The starting design was a nanobody, a single antibody domain of 115 residues, aimed at the galactose-specific lectin nattectin-like from the fish Thalassophryne amazonica; the target sequence used may be one domain of that protein. Every pose, contact and ranking below, whether it went up, went down or stayed level, is a computed estimate and not a measurement. Residues are numbered sequentially along each chain.

Target sequence: MKLCSDHCCARCPYGWIRYGNRCYMFFYQQMTWAQAERYCTHRGGNLASIPDDGVLDFLRGYVYRVTGAYRQVWLGGHDAVEEGIWMWSNGDRFYFKKWAKGQPNNGGRGEHCMEMNYKGQYVNDTCCGQRRHFFCARNL

Starting nanobody: EVQLVESGGGLVQAGESLRLSCAASGSIASFSKLGWYRQPPGKQREGVAAILSEGLALYAESVKGRFAISKANAKNTVYLQMNSLRPEDTAVYYCKVVLGDTSYWGQGTQVTVSS

Backbone model:
């Protein structure tokens, strides 16, 4: 008897879109980073991590397709535990390197959080208290 | 100006628990971040846990699931509950409070975990 792999047969919950072995859901409502992270965890996920450029391109394309613009969106990156030490809220190893030029710059005070579509195309750090749209992600 | 005093450190065996306290001399109700840091022997100070102003707690991967940061605003105190301690948790632990543009640090409390 041949068992189907979890990646082939698994489906995302209703309303979530699959890319690779994870499910993603975009929320148009704007929240602070902490509010958005809590919203995602209540739905069984976290703010989305970016393990490779394919995921970033997918999320950017999705936001453009559904909203008509490259809107600023919270992702799961933060350095709130230790400034300059970036982490994903979902616990993935942080390998991301494609910041906007000169970023992260450790400018400003308080914690910094990751957003995509800064100036329409870049990933940037910004004050976590800003309000943004957001992506949640969860495993299959 | 806020002064921070840590307490609750000590010598324990692996697997045991400790609770650290950080008492603030003034109000911390308007914090932008509350945090715990540690400096292991011979190493640089590293972040352990933080609370953001919305109450969200975040942790370094090495302590997630074992440590819990909390606060009692009425007492102007930040806590770190440390469970399932390991020898590698041995360090001087510092609390940090960020109010507006200003960071305040405590003097530290020693935690030693023997195998």
């Amino acid at each position: 008897m041949k068992l189907c792999s979890d990646h082939c047969c698994a489906r995302c919950p209703y309303g979530w879109i699959r890319y690779g072995n994870r499910c993603y859901m975009f929320f148009y409502q704007q929240m602070t980073w902490a509010q958005a992270e809590r919203y995602c965890t209540h739905r069984g996920g976290n703010l989305a991590s970016i393990p490779d450029d394919g995921v970033l391109d997918f999320l950017r394309g999705y936001v453009y397709r559904v909203t008509g613009a490259y809107r600023q969106v919270w992702l799961g990156g933060h350095d709130a535990v230790e400034e300059g030490i970036w982490m994903w809220s979902n616990g993935d190893r942080f390998y991301f390197k494609k910041w906007a030029k000169g970023q992260p710059n450790n400018g400003g005070r308080g914690e910094h959080c990751m957003e995509m579509n800064y100036k329409g195309q870049y990933v940037n750090d910004t004050c976590c208290g800003q309000r943004r749209h957001f992506f949640c992600a969860r495993n299959l | 100006e806020v002064q921070l005093v840590e307490s609750g450190g000590g010598l324990v065996q692996a697997g045991e628990s400790l609770r650290l306290s950080c008492a603030a001399s003034g109000s911390i109700a308007s914090f932008s971040k509350l945090g715990w840091y540690r400096q292991p022997p011979g190493k640089q100070r590293e972040g352990v846990a933080a609370i953001l102003s919305e109450g969200l707690a975040l942790y370094a991967e090495s302590v997630k699931g074992r440590f819990a940061i909390s606060k009692a605003n009425a007492k102007n105190t930040v806590y770190l509950q440390m469970n399932s301690l390991r020898p590698e948790d041995t360090a001087v632990y510092y609390c940090k409070v960020v109010l507006g543009d200003t960071s305040y640090w405590g003097q530290g409390t020693q935690v030693t975990v023997s195998s």

In the modelled complex, the second binding loop (CDR2) did most of the work. Its L52, L56 and L58 formed a greasy patch against the target's W33, with L52 and L56 also touching A34, L56 reaching E37, L52 reaching E111 and L58 reaching H78. Nearby, E54 hydrogen-bonded to the target's T32, and the backbone of G55 to R38. In CDR1, the side chain of K33 hydrogen-bonded to the backbone of the target's A80. In CDR3, D101 formed a salt bridge with the target's R109. The framework residue G47 added a backbone hydrogen bond to E82. Each round below tested one or more edits on the incumbent, the best design so far.

The first round combined K33Y and L34V in CDR1 with L52F in CDR2. The trio ranked far lower than the incumbent, which stayed in place. K33 had held A80's backbone, L52 had lain against W33, A34 and E111, and L34 had no steady contact. The model could not place the variant reliably, so no new contacts can be read, and the blame cannot be divided among the three.

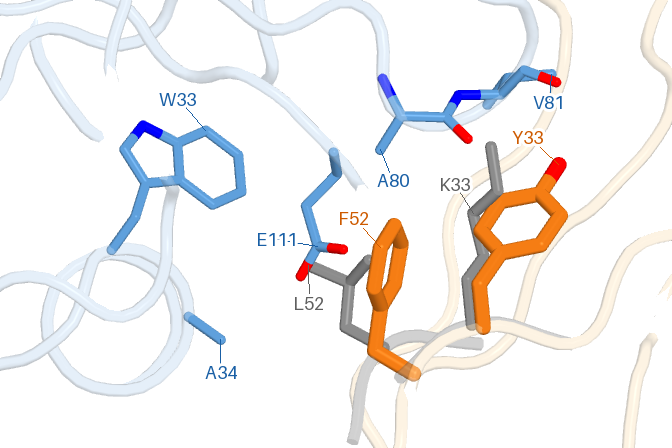
K33Y and L52F laid onto the earlier pose, old side chains gray and new ones orange, with the target's W33, A34, A80, V81 and E111 in blue. Only one of the repeated predictions is pictured each time, with dashes for its possible hydrogen bonds; the text counts only contacts that most of the models share.

Next came L56S, L58G and Y59D, three neighbors in CDR2. Together they were strongly disfavored by the calculation, and the incumbent stayed. L56 and L58 had both rested on the target's W33, while Y59 had only grazed V81 and M87. The set removed two large nonpolar side chains and added a charge, which probably stripped away much of the greasy contact, though no trustworthy pose remained to show it.

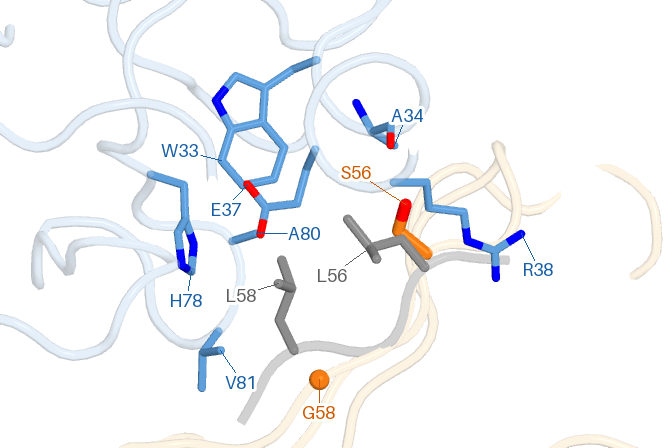
L56S and L58G laid onto the earlier pose, near the target's W33, E37 and H78.

L56D then changed position 56 alone. Predicted affinity fell sharply, and the edit was dropped. The leucine had packed against W33, A34 and E37 of the target. Aspartate is shorter and negatively charged, so it likely suited neither the nonpolar surface nor the acidic E37. The variant's own pose was too uncertain to confirm this.

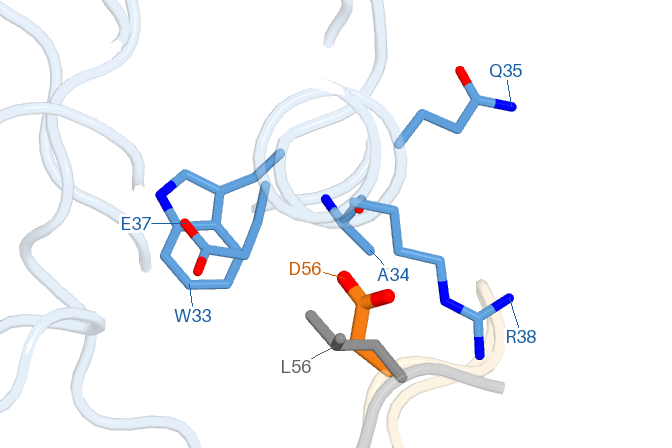
L56D laid onto the earlier pose, with the target's W33, A34, E37 and R38.

The following round tested L52R, also in CDR2. It was predicted to weaken binding greatly, and the incumbent held. L52 had sat against W33, A34 and E111. Arginine could in principle have paired with the acidic E111, but its long, charged side chain was probably a poor replacement for leucine in a largely nonpolar spot. Again, the model gave no dependable placement.

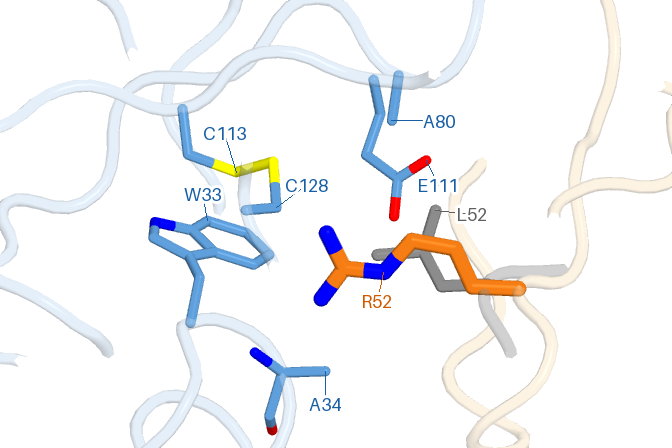
L52R laid onto the earlier pose, with the target's W33, A34, A80 and E111.

Y59R moved to the edge of CDR2. The calculation ranked it level with the incumbent, so the edit was not carried forward. Tyrosine had made only glancing contact with the target's V81 and M87, and arginine did the same. With so little resting on this side chain, the swap plausibly had little to gain or lose.

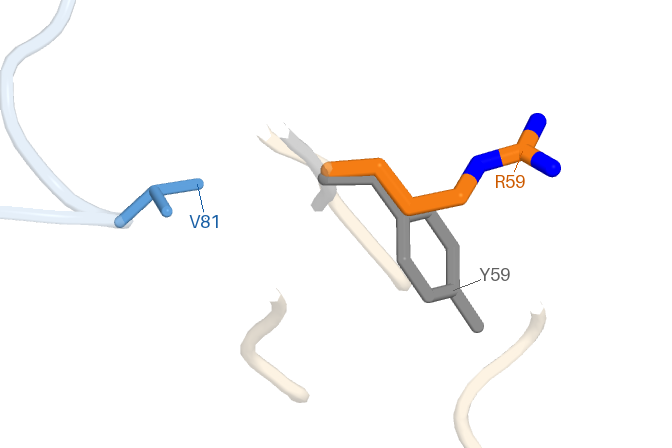
Y59R beside the target's V81.

L58Y went back to the greasy patch. It ranked far lower, and the incumbent remained. The leucine had touched the target's W33 and H78. Tyrosine is bulkier and carries a polar hydroxyl, either of which may have been unwelcome there, but with no reliable pose the cause stays open.

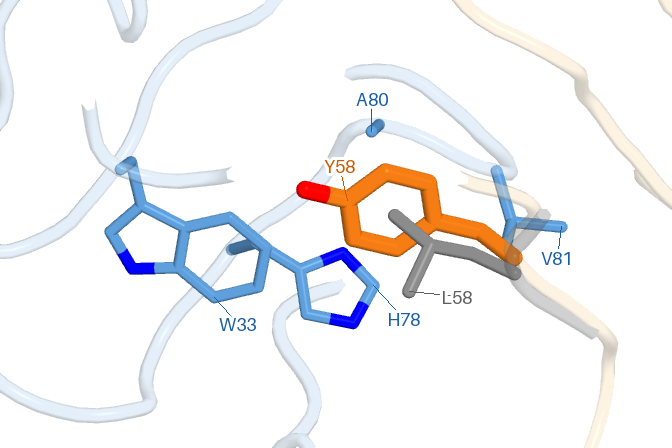
L58Y laid onto the earlier pose, with the target's W33, H78, A80 and V81.

D101L turned to CDR3. Predicted affinity fell by a large margin, and D101 was kept. The aspartate had paired with the positively charged R109 of the target, and leucine has no charge with which to do so. Losing that attraction is the likeliest reason, although the variant's pose could not be pinned down.

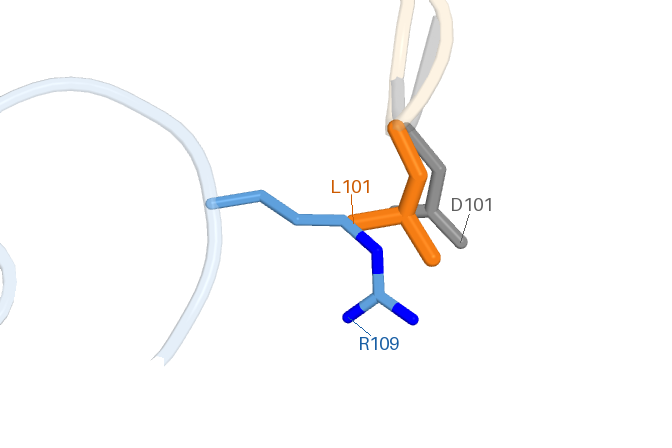
D101L laid onto the earlier pose, with the target's R109.

In G55L, a glycine of CDR2 gained a side chain. The design was predicted to bind about as well as the incumbent, which stayed. The backbone hydrogen bond from position 55 to the target's R38 disappeared, leaving a faint touch, while the neighboring L52 picked up contact with A80. The loss and the gain may have offset each other.

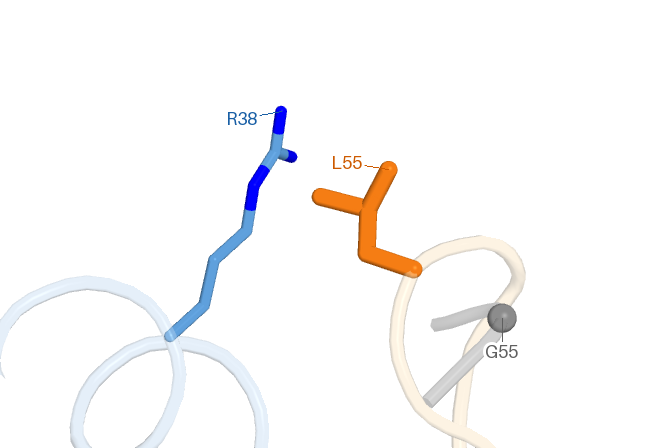
G55L beside the target's R38.

L34M exchanged one nonpolar CDR1 residue for another. It was favored by the calculation, by a clear margin, and became the new incumbent. Neither leucine nor methionine touched the target steadily. The visible change was next door, where K33 now also lay against A80. Any benefit was presumably indirect, and the contacts do not fully explain it.

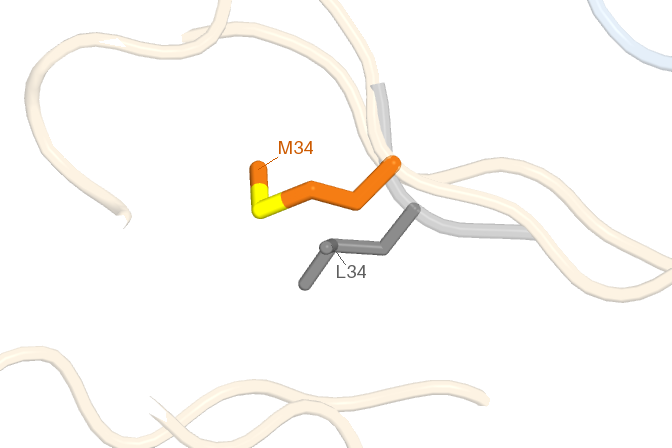
L34M, a position with no target residue close enough to draw.

On top of L34M, the next round added S32T in CDR1 with L56F and L58F in CDR2. This combination was predicted to weaken binding severely and was discarded. F58 kept W33 and H78 and added S89, but F56 left W33 and A34 for E37 and R38, and G55 lost its backbone bond to R38. T32, like S32, only grazed E111. The larger ring at 56 may have fitted poorly, yet the three edits cannot be separated.

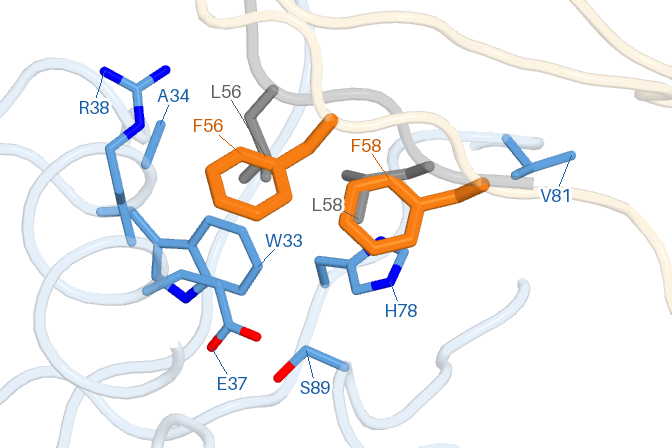
L56F and L58F among the target's W33, A34, E37, R38, H78 and S89.

L52F then entered by itself, on the incumbent carrying L34M. Predicted affinity rose plainly, and the edit was carried forward. Leucine had touched W33 and E111; phenylalanine met W33, A34, A80 and E111. A broad aromatic side chain probably covers this nonpolar area better, enough to outweigh the loss of K33's packing on A80 and of G55's backbone bond to R38.

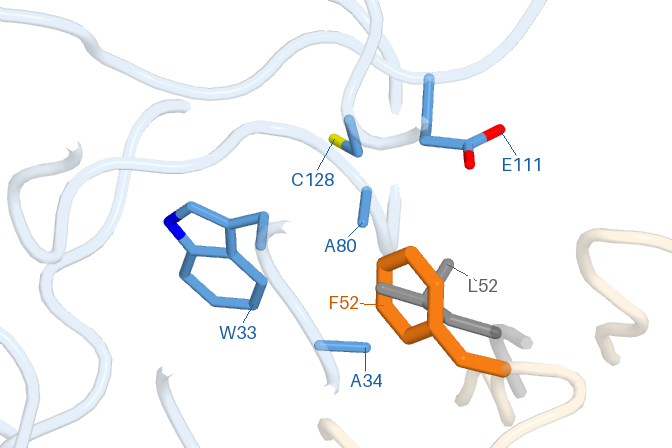
L52F with the target's W33, A34, A80, E111 and C128.

A50S altered a small residue at the start of CDR2. It ranked far lower, so alanine stayed. The serine side chain gained a hydrogen bond to A80's backbone but gave up packing on the target's V81, and D101 lost a backbone hydrogen bond to R109. A polar group seems a poor trade here, even one that finds a partner.

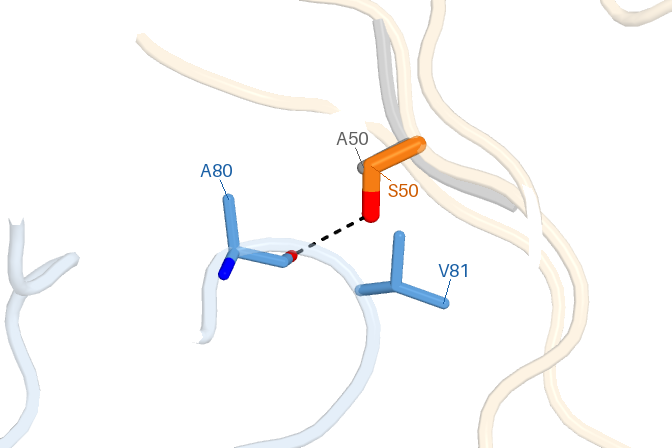
A50S with the target's A80 and V81.

K33H in CDR1 was combined with G100S and T102A in CDR3. The set was predicted to strengthen binding clearly, and all three edits joined L34M and L52F in the incumbent. Lysine's hydrogen bond to A80's backbone and its contact with E111 gave way to histidine packing on A80 and H112. S100 and A102 made only light contacts, while Y37 gained E82 and a hydrogen bond to E83's backbone. Histidine's flat ring may suit this surface, but no single edit can be credited.

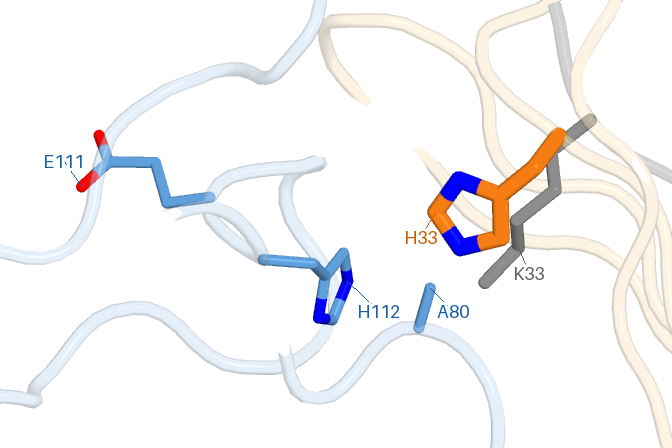
K33H with the target's A80, E111 and H112.

A50E put a charge at position 50. The calculation disfavored it heavily, and the incumbent stood. Alanine had nestled against the target's A80 and V81. A larger, negatively charged side chain probably does not belong beside two nonpolar residues, though the model found no dependable pose.

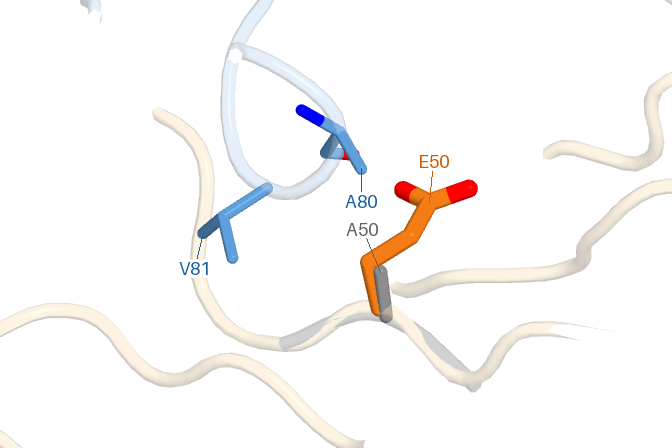
A50E laid onto the earlier pose, with the target's A80 and V81.

L56K brought a positive charge to the greasy patch. Predicted affinity dropped steeply, and leucine was retained. Lysine did form a salt bridge with the target's E37, but it abandoned W33 and A34, and the binder's K96 lost its own salt bridge with E83. The new charge pair apparently did not repay the lost nonpolar contact.

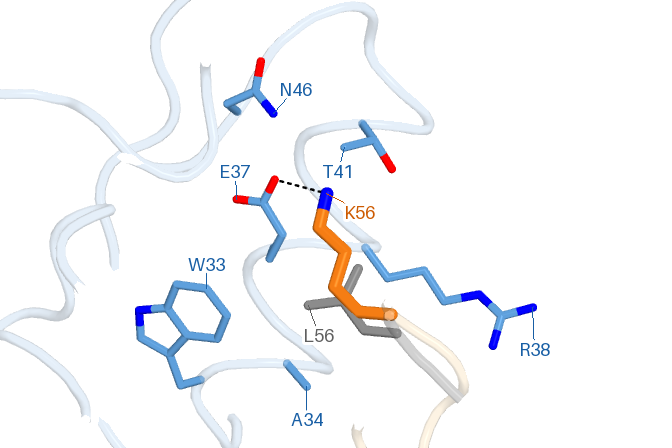
L56K with the target's W33, A34, E37 and R38.

S100E, A102T and S103E changed CDR3 together. They ranked far below the incumbent and were rejected. E100 and T102 lost the light touches on the target's R109, G110 and G108, and E103 came close to E83, where like charges should repel. H33 also let go of A80, and K96 lost its salt bridge with E83. D101 regained packing on R109, without rescuing the set.

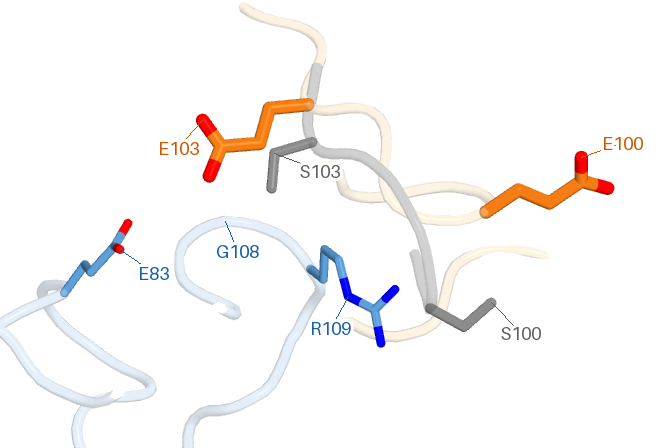
S100E and S103E with the target's E83, G108 and R109.

A50M offered a longer nonpolar side chain at position 50. It was predicted to bind far more weakly, and alanine remained. Since methionine is nonpolar too, its extra size is the likelier problem beside the target's A80 and V81, but the pose was too uncertain to show how.

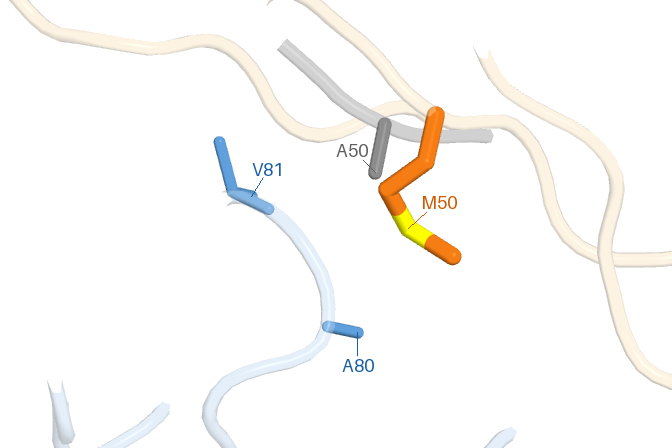
A50M with the target's A80 and V81.

L56M, L58I and S103T made three conservative swaps. Even so, the variant ranked far lower and was not kept. M56 held W33, A34 and E37, I58 held W33 and H78 and added V81, and V98 gained G110. The one listed loss was K96's salt bridge with E83, and the contacts alone do not account for so large a fall.

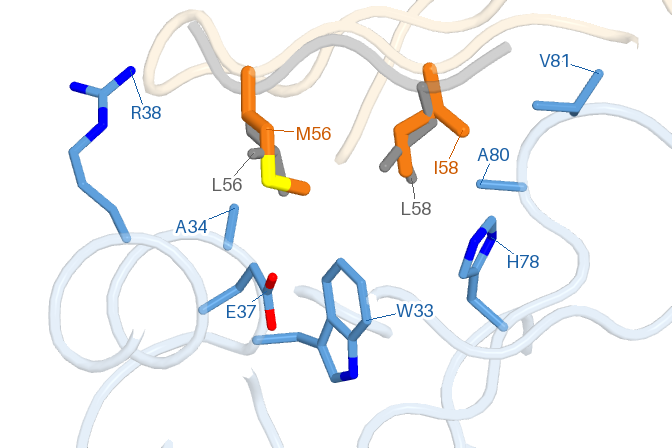
L56M and L58I with the target's W33, A34, E37, H78 and V81.

With the rounds complete, the best design was the one carrying K33H, L34M, L52F, G100S and T102A, predicted to bind far better than the start.

Final nanobody: EVQLVESGGGLVQAGESLRLSCAASGSIASFSHMGWYRQPPGKQREGVAAIFSEGLALYAESVKGRFAISKANAKNTVYLQMNSLRPEDTAVYYCKVVLSDASYWGQGTQVTVSS

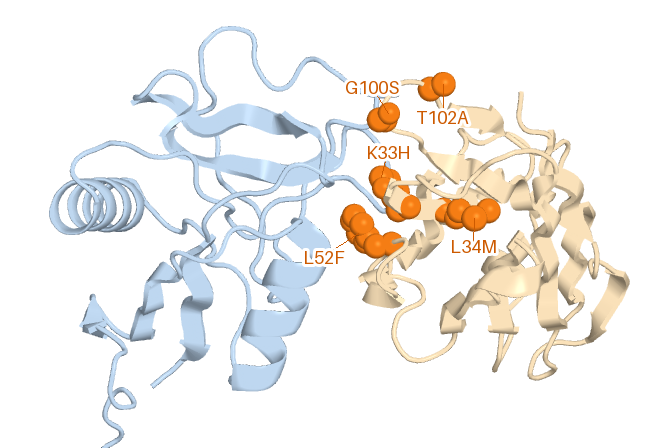
The whole final complex, target pale blue and binder pale orange, with side chains that differ from the start shown as orange spheres.

What this target wants, according to the predictions, is a nonpolar CDR2 laid against its W33, A34 and A80. Position 52 favors phenylalanine over leucine, and arginine fared badly. Position 56 favors leucine: aspartate and lysine each failed alone, and serine, phenylalanine and methionine failed in company. Position 58 also favors leucine, with tyrosine disfavored alone and glycine, phenylalanine and isoleucine only in combinations. Position 50 favors a small, nonpolar alanine; serine, glutamate and methionine all did much worse.

Around that core, an acidic residue at 101 is favored near the target's R109, while K96 appears useful opposite E83, though it was never edited itself. Methionine at 34 helped without a steady contact. Histidine at 33 looks promising, but it was tested only alongside G100S and T102A. Positions 55 and 59 tolerated the single swaps tried. The predictions advise against placing charge in the greasy patch, and they give reason for caution about adding acid near E83. They also warn that a new hydrogen bond or salt bridge may not make up for lost nonpolar contact.